User: I have a nanobody designed against the RNA-binding protein KhpA, from an unclassified Candidatus Gracilibacteria bacterium.

Target: MNEIQFLDYIVKSIVTNKDAVKIERKEDELGVLLTLSLDKADMGTIIGKGGNTINSIRTLVRIFGLQIDKKINIKVLD

Starting nanobody: EVQLQASGGGFVQPGGSLRLSCAASGAISNVVLMGWFRQAPGKEREFVSAIGPGPDSEHYYADSVKGRFTISRDNSKNTVYLQMNSLRAEDTATYYCAWLIKSPGRNLHLYWGQGTQVTVSS

How does it sit?

Advisor: Every structure and verdict on binding here comes from computation, with no experimental measurement behind it. Numbering is sequential along each chain, without an antibody scheme.

The nanobody covers a mostly helical surface. In CDR1, V32 and L33 meet target F6, Y9 and S13. In CDR3, L100, L108 and L110 lie against target I10, I14, T53, I57 and L60. Framework residues F37, F47 and W112 gather around target I63. Each variant is compared with the baseline, the best design so far.

User: What about E58V with N107E? E58 in CDR2 has no lasting contact, and N107 in CDR3 touches target G48.

Advisor: This variant scores above the starting design and becomes the baseline. V58 packs against target Y9, and E107 against target K49. Valine offers the aromatic ring a nonpolar neighbor and glutamate complements lysine's charge, so either could contribute.

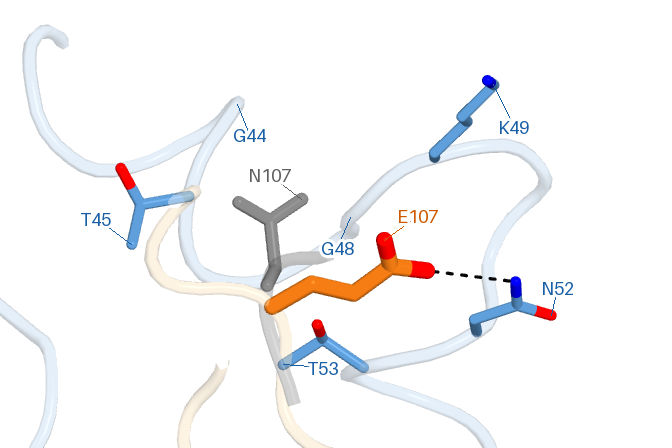
N107E near target G48, K49 and N52, with the old side chain gray, the new one orange and target residues blue. Here and below, any dashes link polar atoms that lie close in one sampled model; the description keeps to bonds found in a majority of the models.

User: And L33M with L110F? L33 rests on target F6 and Y9, and L110 on target T59 and L60.

Advisor: The pair ranks far worse, so the baseline stands. No reliable binding arrangement emerges. Both replacements remain hydrophobic, which suggests that shape matters at one or both sites.

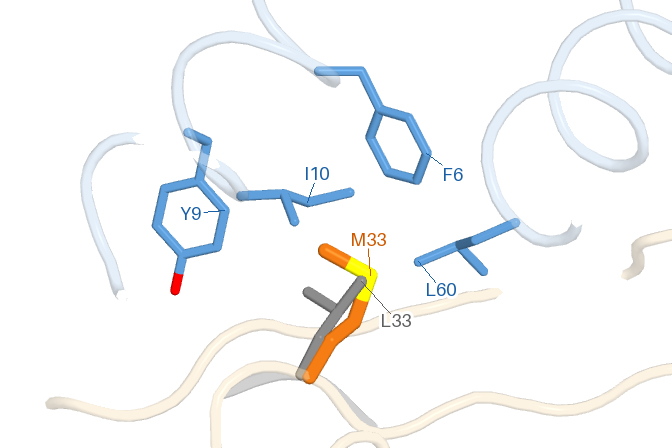
L33M beside target F6, Y9, I10 and L60.

User: Suppose L110M accompanies L108Q. Besides L110's contacts, that involves L108, which touches target I14, T53 and I57 and hydrogen-bonds to T53 through its backbone.

Advisor: These mutations are predicted to be strongly deleterious and are dropped. The nanobody's placement is uncertain. Glutamine's long polar side chain may suit the isoleucines poorly, but methionine could also be responsible.

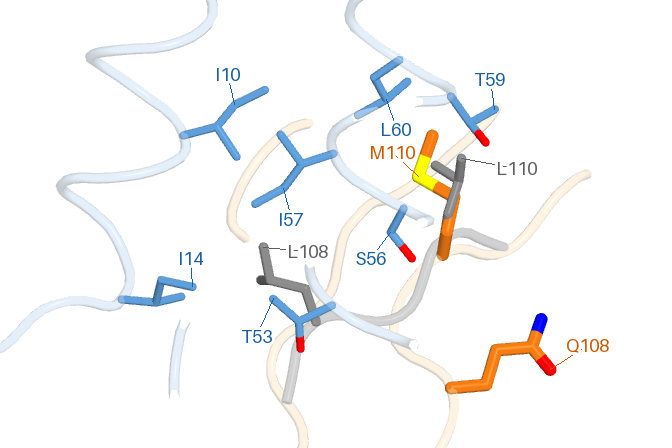
L108Q and L110M laid onto the earlier pose, near target I14, T53, I57 and L60.

User: How does L33F with P53T fare? L33 contacts target F6 and Y9, while P53 in CDR2 only grazes Y9.

Advisor: It ranks lower, and neither mutation is kept. F33 touches target F6 and L60, and the new threonine's backbone bonds to Y9. However, V58 loses Y9 and binder Y60 loses F6. The larger ring may push its neighbors out of place.

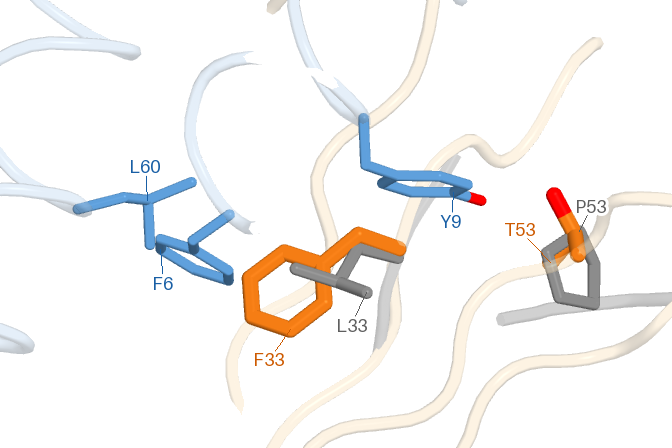
L33F and P53T with target F6, Y9 and L60.

User: What happens with V58R and E107N? V58 sits against target Y9, and E107 against target K49.

Advisor: The variant scores below the baseline and is set aside. R58 makes no consistent contact, whereas N107 still touches K49 and bonds to its backbone. Lost packing on Y9 is a plausible cause, as is the missing negative charge.

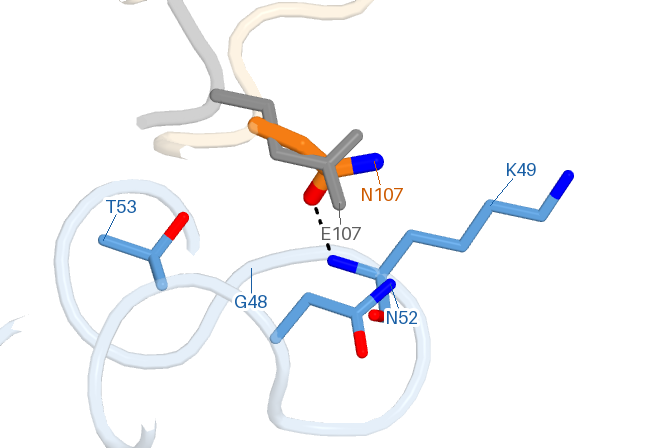
E107N near target G48, K49, N52 and T53.

User: Consider L33I and L100W. L33 lies on target F6 and Y9, and L100 on target I10 and L60.

Advisor: Together they are predicted to destabilize the complex severely, so both leucines stay. With no dependable model of the complex, I can only infer that tryptophan is too bulky, or that isoleucine branches in the wrong place.

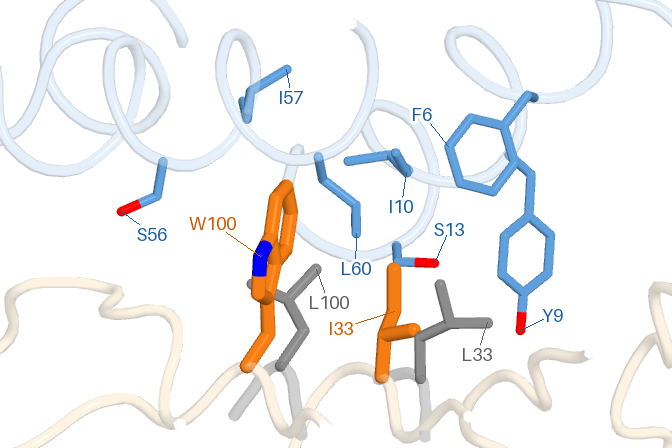
L100W and L33I among target F6, Y9, I10 and L60.

User: What of P55L with L108T? P55 has no regular target contact, while L108 meets target I14, T53 and I57.

Advisor: This variant ranks far higher and is the new baseline. T108 gives up I57 but keeps I14, T53 and the backbone bond. L55 makes no stable contact. Binder K102 gains a hydrogen bond to the target's I14 backbone, and L33 takes over target I10 from L100. The smaller threonine may let CDR3 settle more snugly, though its effect cannot be separated from that of L55.

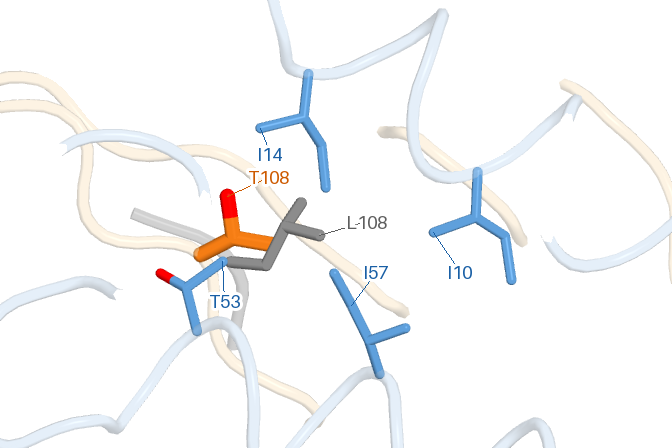
L108T beside target I10, I14, T53 and I57.

User: And P53V with D56G? P53 just brushes target Y9, and D56 has no settled contact.

Advisor: The combination is predicted to be beneficial, and both mutations join the baseline. The backbones of binder G52, V53, G54, L55 and G56 now hydrogen-bond to Y9, while V32 loses its bond and L33 its packing there. Removing proline frees a backbone NH, and glycine permits tight turns, which probably helps CDR2 curl around the tyrosine.

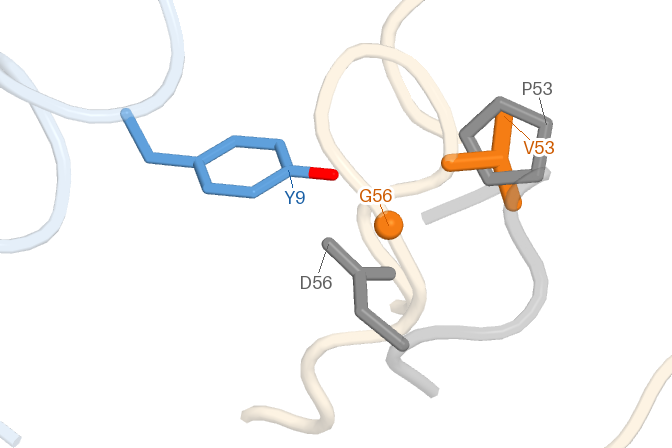
P53V and D56G around target Y9.

User: How about V58I and L100P? V58 contacts target Y9, and L100 now rests on target L60.

Advisor: They score far below the baseline and are discarded. The complex cannot be modelled with confidence. Proline could distort the base of CDR3, although the slightly larger I58 is not tested alone.

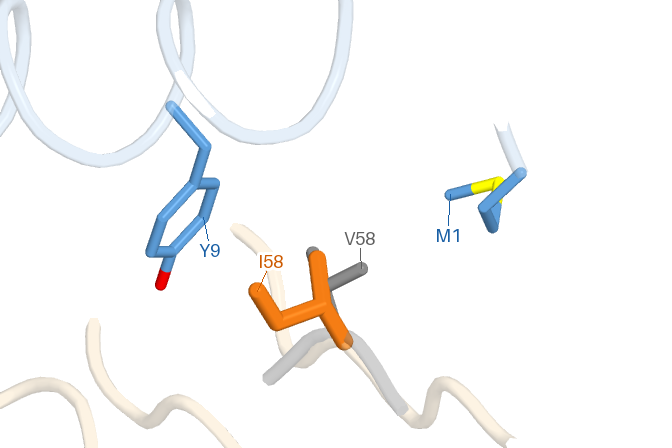
V58I laid onto the earlier pose, near target M1 and Y9.

User: What if G52S comes with L100F? G52 bonds to target Y9 through its backbone, and L100 touches target L60.

Advisor: That ranks much worse, leaving the baseline unchanged. F100 reaches target I10, S56, I57 and L60, and S52 packs against Y9 in place of the bond. Meanwhile, binder L55 leaves Y9 and F37 leaves L60. Added bulk at either position may unseat the surrounding interface.

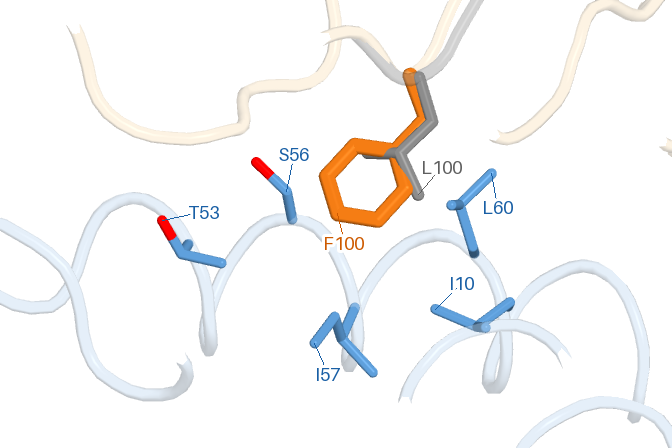
L100F among target I10, S56, I57 and L60.

User: Take K102L with R106V. K102 touches target I14 and bonds to its backbone. R106 lies along target G44 and T45, bonding to T45 and the A41 backbone.

Advisor: A large destabilization is predicted, so neither is retained. L102 hardly reaches I14, and V106 only packs against T45. Binder T108 also loses I14, and L110 loses target S56. These nonpolar side chains cannot donate hydrogen bonds, which likely loosens CDR3.

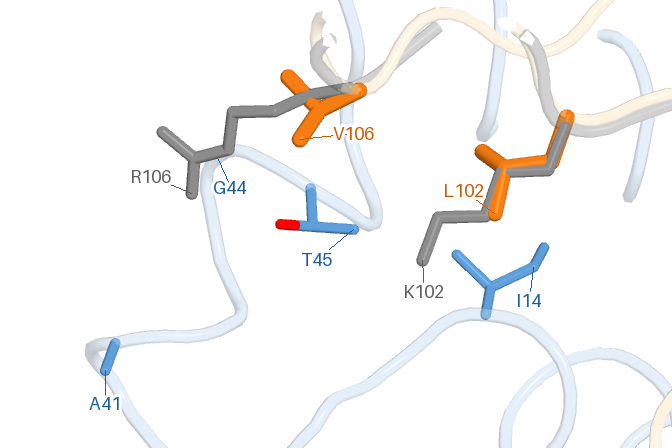
R106V and K102L near target I14, A41, G44 and T45.

User: What do T108D and H109M do? T108 sits on target I14 and T53, and H109 hydrogen-bonds to target N52.

Advisor: The variant ranks far lower and is not carried forward. D108 merely skims target N52, M109 skims target S56, and R106 loses its bond to T45. A charge beside I14 is probably costly, and methionine cannot reproduce histidine's bond.

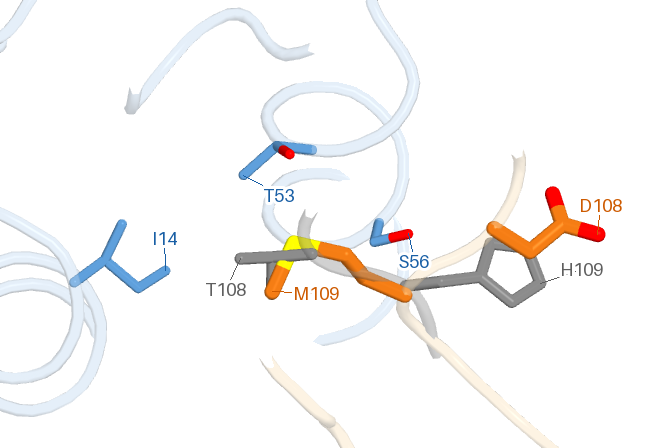
T108D and H109M near target I14, T53 and S56, with the old binder laid onto the new pose.

User: And V32D with G52N? V32 rests against target S13, and G52's backbone bonds to target Y9.

Advisor: Their predicted effect is strongly deleterious, so the baseline holds. There is no trustworthy arrangement to inspect. Aspartate might be hard to bury here, or asparagine might crowd the CDR2 turn.

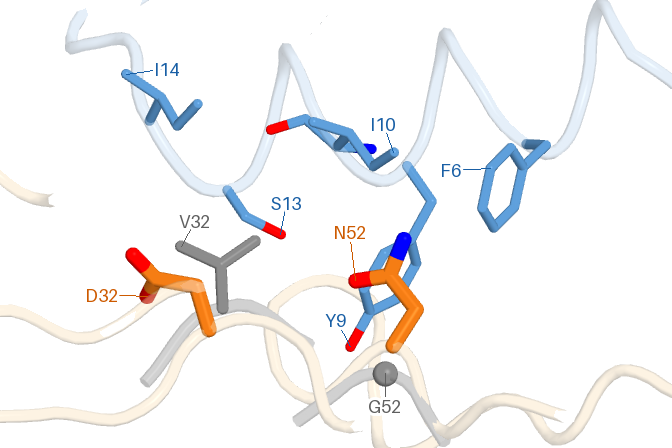
V32D and G52N laid onto the earlier pose, near target F6, Y9, I10 and S13.

User: How does V58E with E107R compare? V58 packs against target Y9. E107 touches target G48 and K49, bonding to N52 and the K49 backbone.

Advisor: It scores below the baseline and is dropped. E58 has only a glancing contact with Y9, as does R107 with target T53. Binder G52 and G54 lose their Y9 bonds, and V32 regains its own. Charge at 58 may unsettle CDR2, while arginine may be repelled by K49.

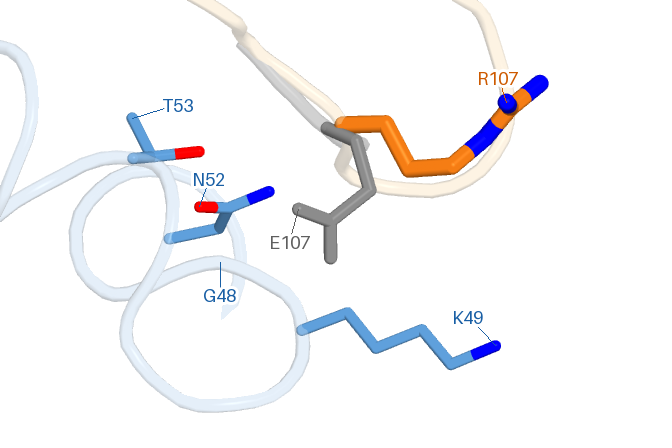
E107R near target G48, K49, N52 and T53.

User: What about L55Q and R106H? L55 now lies against target Y9, K12, S13 and K18, and R106 bonds to target A41 and T45.

Advisor: This pair ranks worse and is not adopted. Q55 has no persistent contact, H106 only brushes target T45 and T53, and binder G52 and G56 lose their Y9 bonds. Leucine probably helps hold CDR2 down, and histidine lacks arginine's reach.

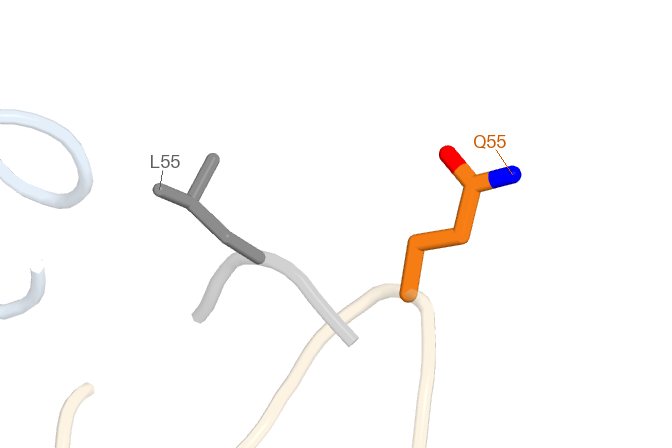
L55Q, with the old binder laid onto the new pose and no target residue close enough to draw.

User: Suppose G52V is paired with R106S. G52 bonds to target Y9, and R106 to target A41 and T45.

Advisor: These are predicted to destabilize the complex, so both original residues remain. V52 packs against target F6, Y9 and I10, but binder V53 and G54 lose their Y9 bonds. S106 scarcely touches target T45 and T53. The new packing apparently cannot repay the lost hydrogen bonds.

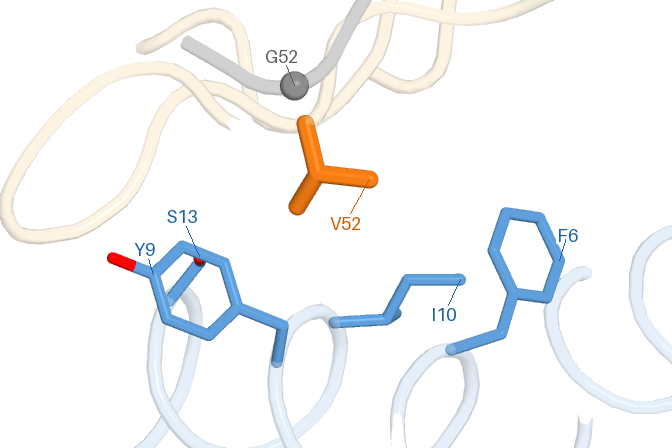
G52V among target F6, Y9, I10 and S13.

User: And V53L with G54D? Both existing residues bond to target Y9 through their backbones.

Advisor: The variant ranks lower, and the baseline stays. L53 and D54 keep those bonds, and D54 also touches target S13. However, binder G52 and L55 lose theirs, while V32 and L33 return to Y9. The larger side chains may reshape the turn.

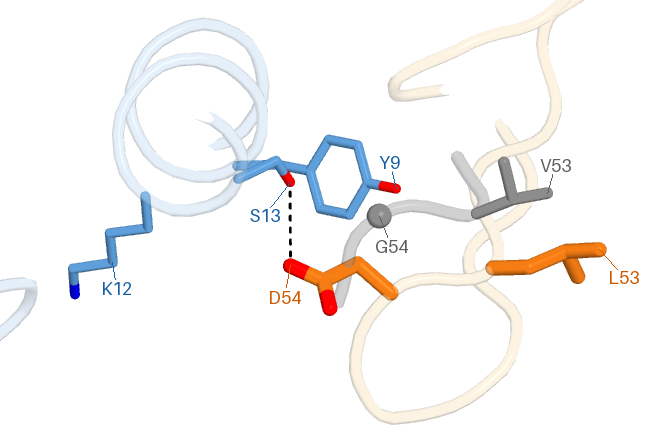
G54D and V53L near target Y9, K12 and S13.

User: What does R106H do alongside L110N? R106 bonds to target A41 and T45. L110 touches target S56, T59 and L60, with a backbone bond to S56.

Advisor: The result scores below the baseline, so neither is kept. H106 has no sustained contact. N110 still meets S56 and L60 but loses T59 and the bond. Either arginine's lost anchoring or the polar amide beside L60 could explain it.

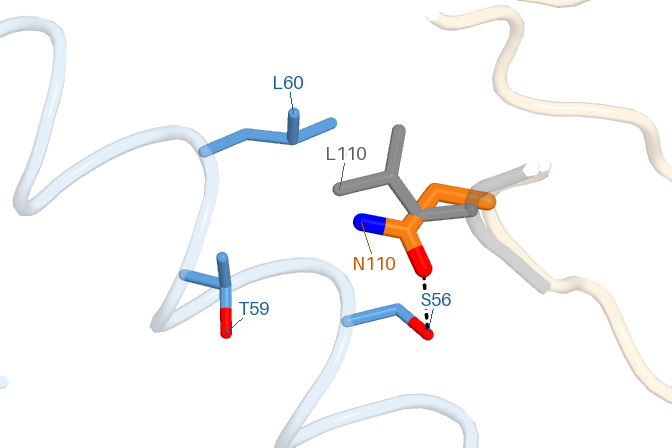
L110N beside target S56, T59 and L60.

User: Which design is best overall?

Advisor: The one carrying E58V, N107E, P55L, L108T, P53V and D56G. It ranks far better than the starting design, and its interface is predicted with confidence.

Final nanobody: EVQLQASGGGFVQPGGSLRLSCAASGAISNVVLMGWFRQAPGKEREFVSAIGVGLGSVHYYADSVKGRFTISRDNSKNTVYLQMNSLRAEDTATYYCAWLIKSPGRETHLYWGQGTQVTVSS

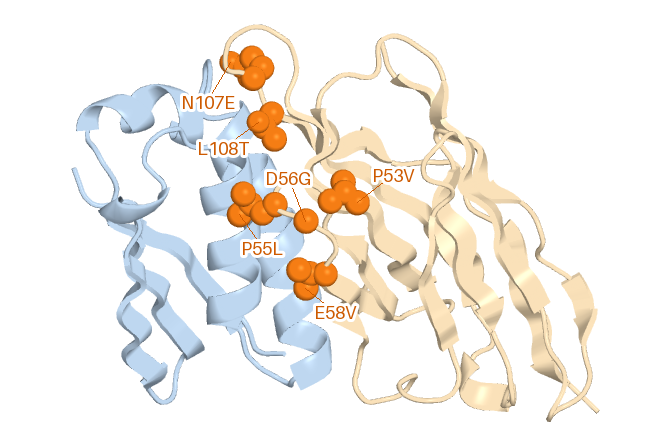
The final complex, with the target pale blue, the binder pale orange and side chains that differ from the start as orange spheres.

User: What does this target want from a binder?

Advisor: The predictions favor a CDR2 backbone wrapped around target Y9, with glycines at binder positions 52, 54 and 56, valines at 53 and 58, and leucine at 55.

Across target F6, I10 and L60, they favor leucines at 33, 100 and 110, with V32 nearby against target S13. Framework aromatics F37, F47 and W112 cover target I63 in the model, though no variant tests them.

In CDR3, they favor long hydrogen-bond donors at 102 and 106, reaching target I14, A41 and T45. Glutamate at 107 suits target K49, a compact threonine at 108 suits I14 and T53, and histidine at 109 bonds to target N52.

Because mutations come in pairs, these individual preferences are inferences. The predictions argue against aromatic bulk at the leucine sites, larger residues in place of the CDR2 glycines, charge at 32, 58 or 108, and shorter side chains at 106.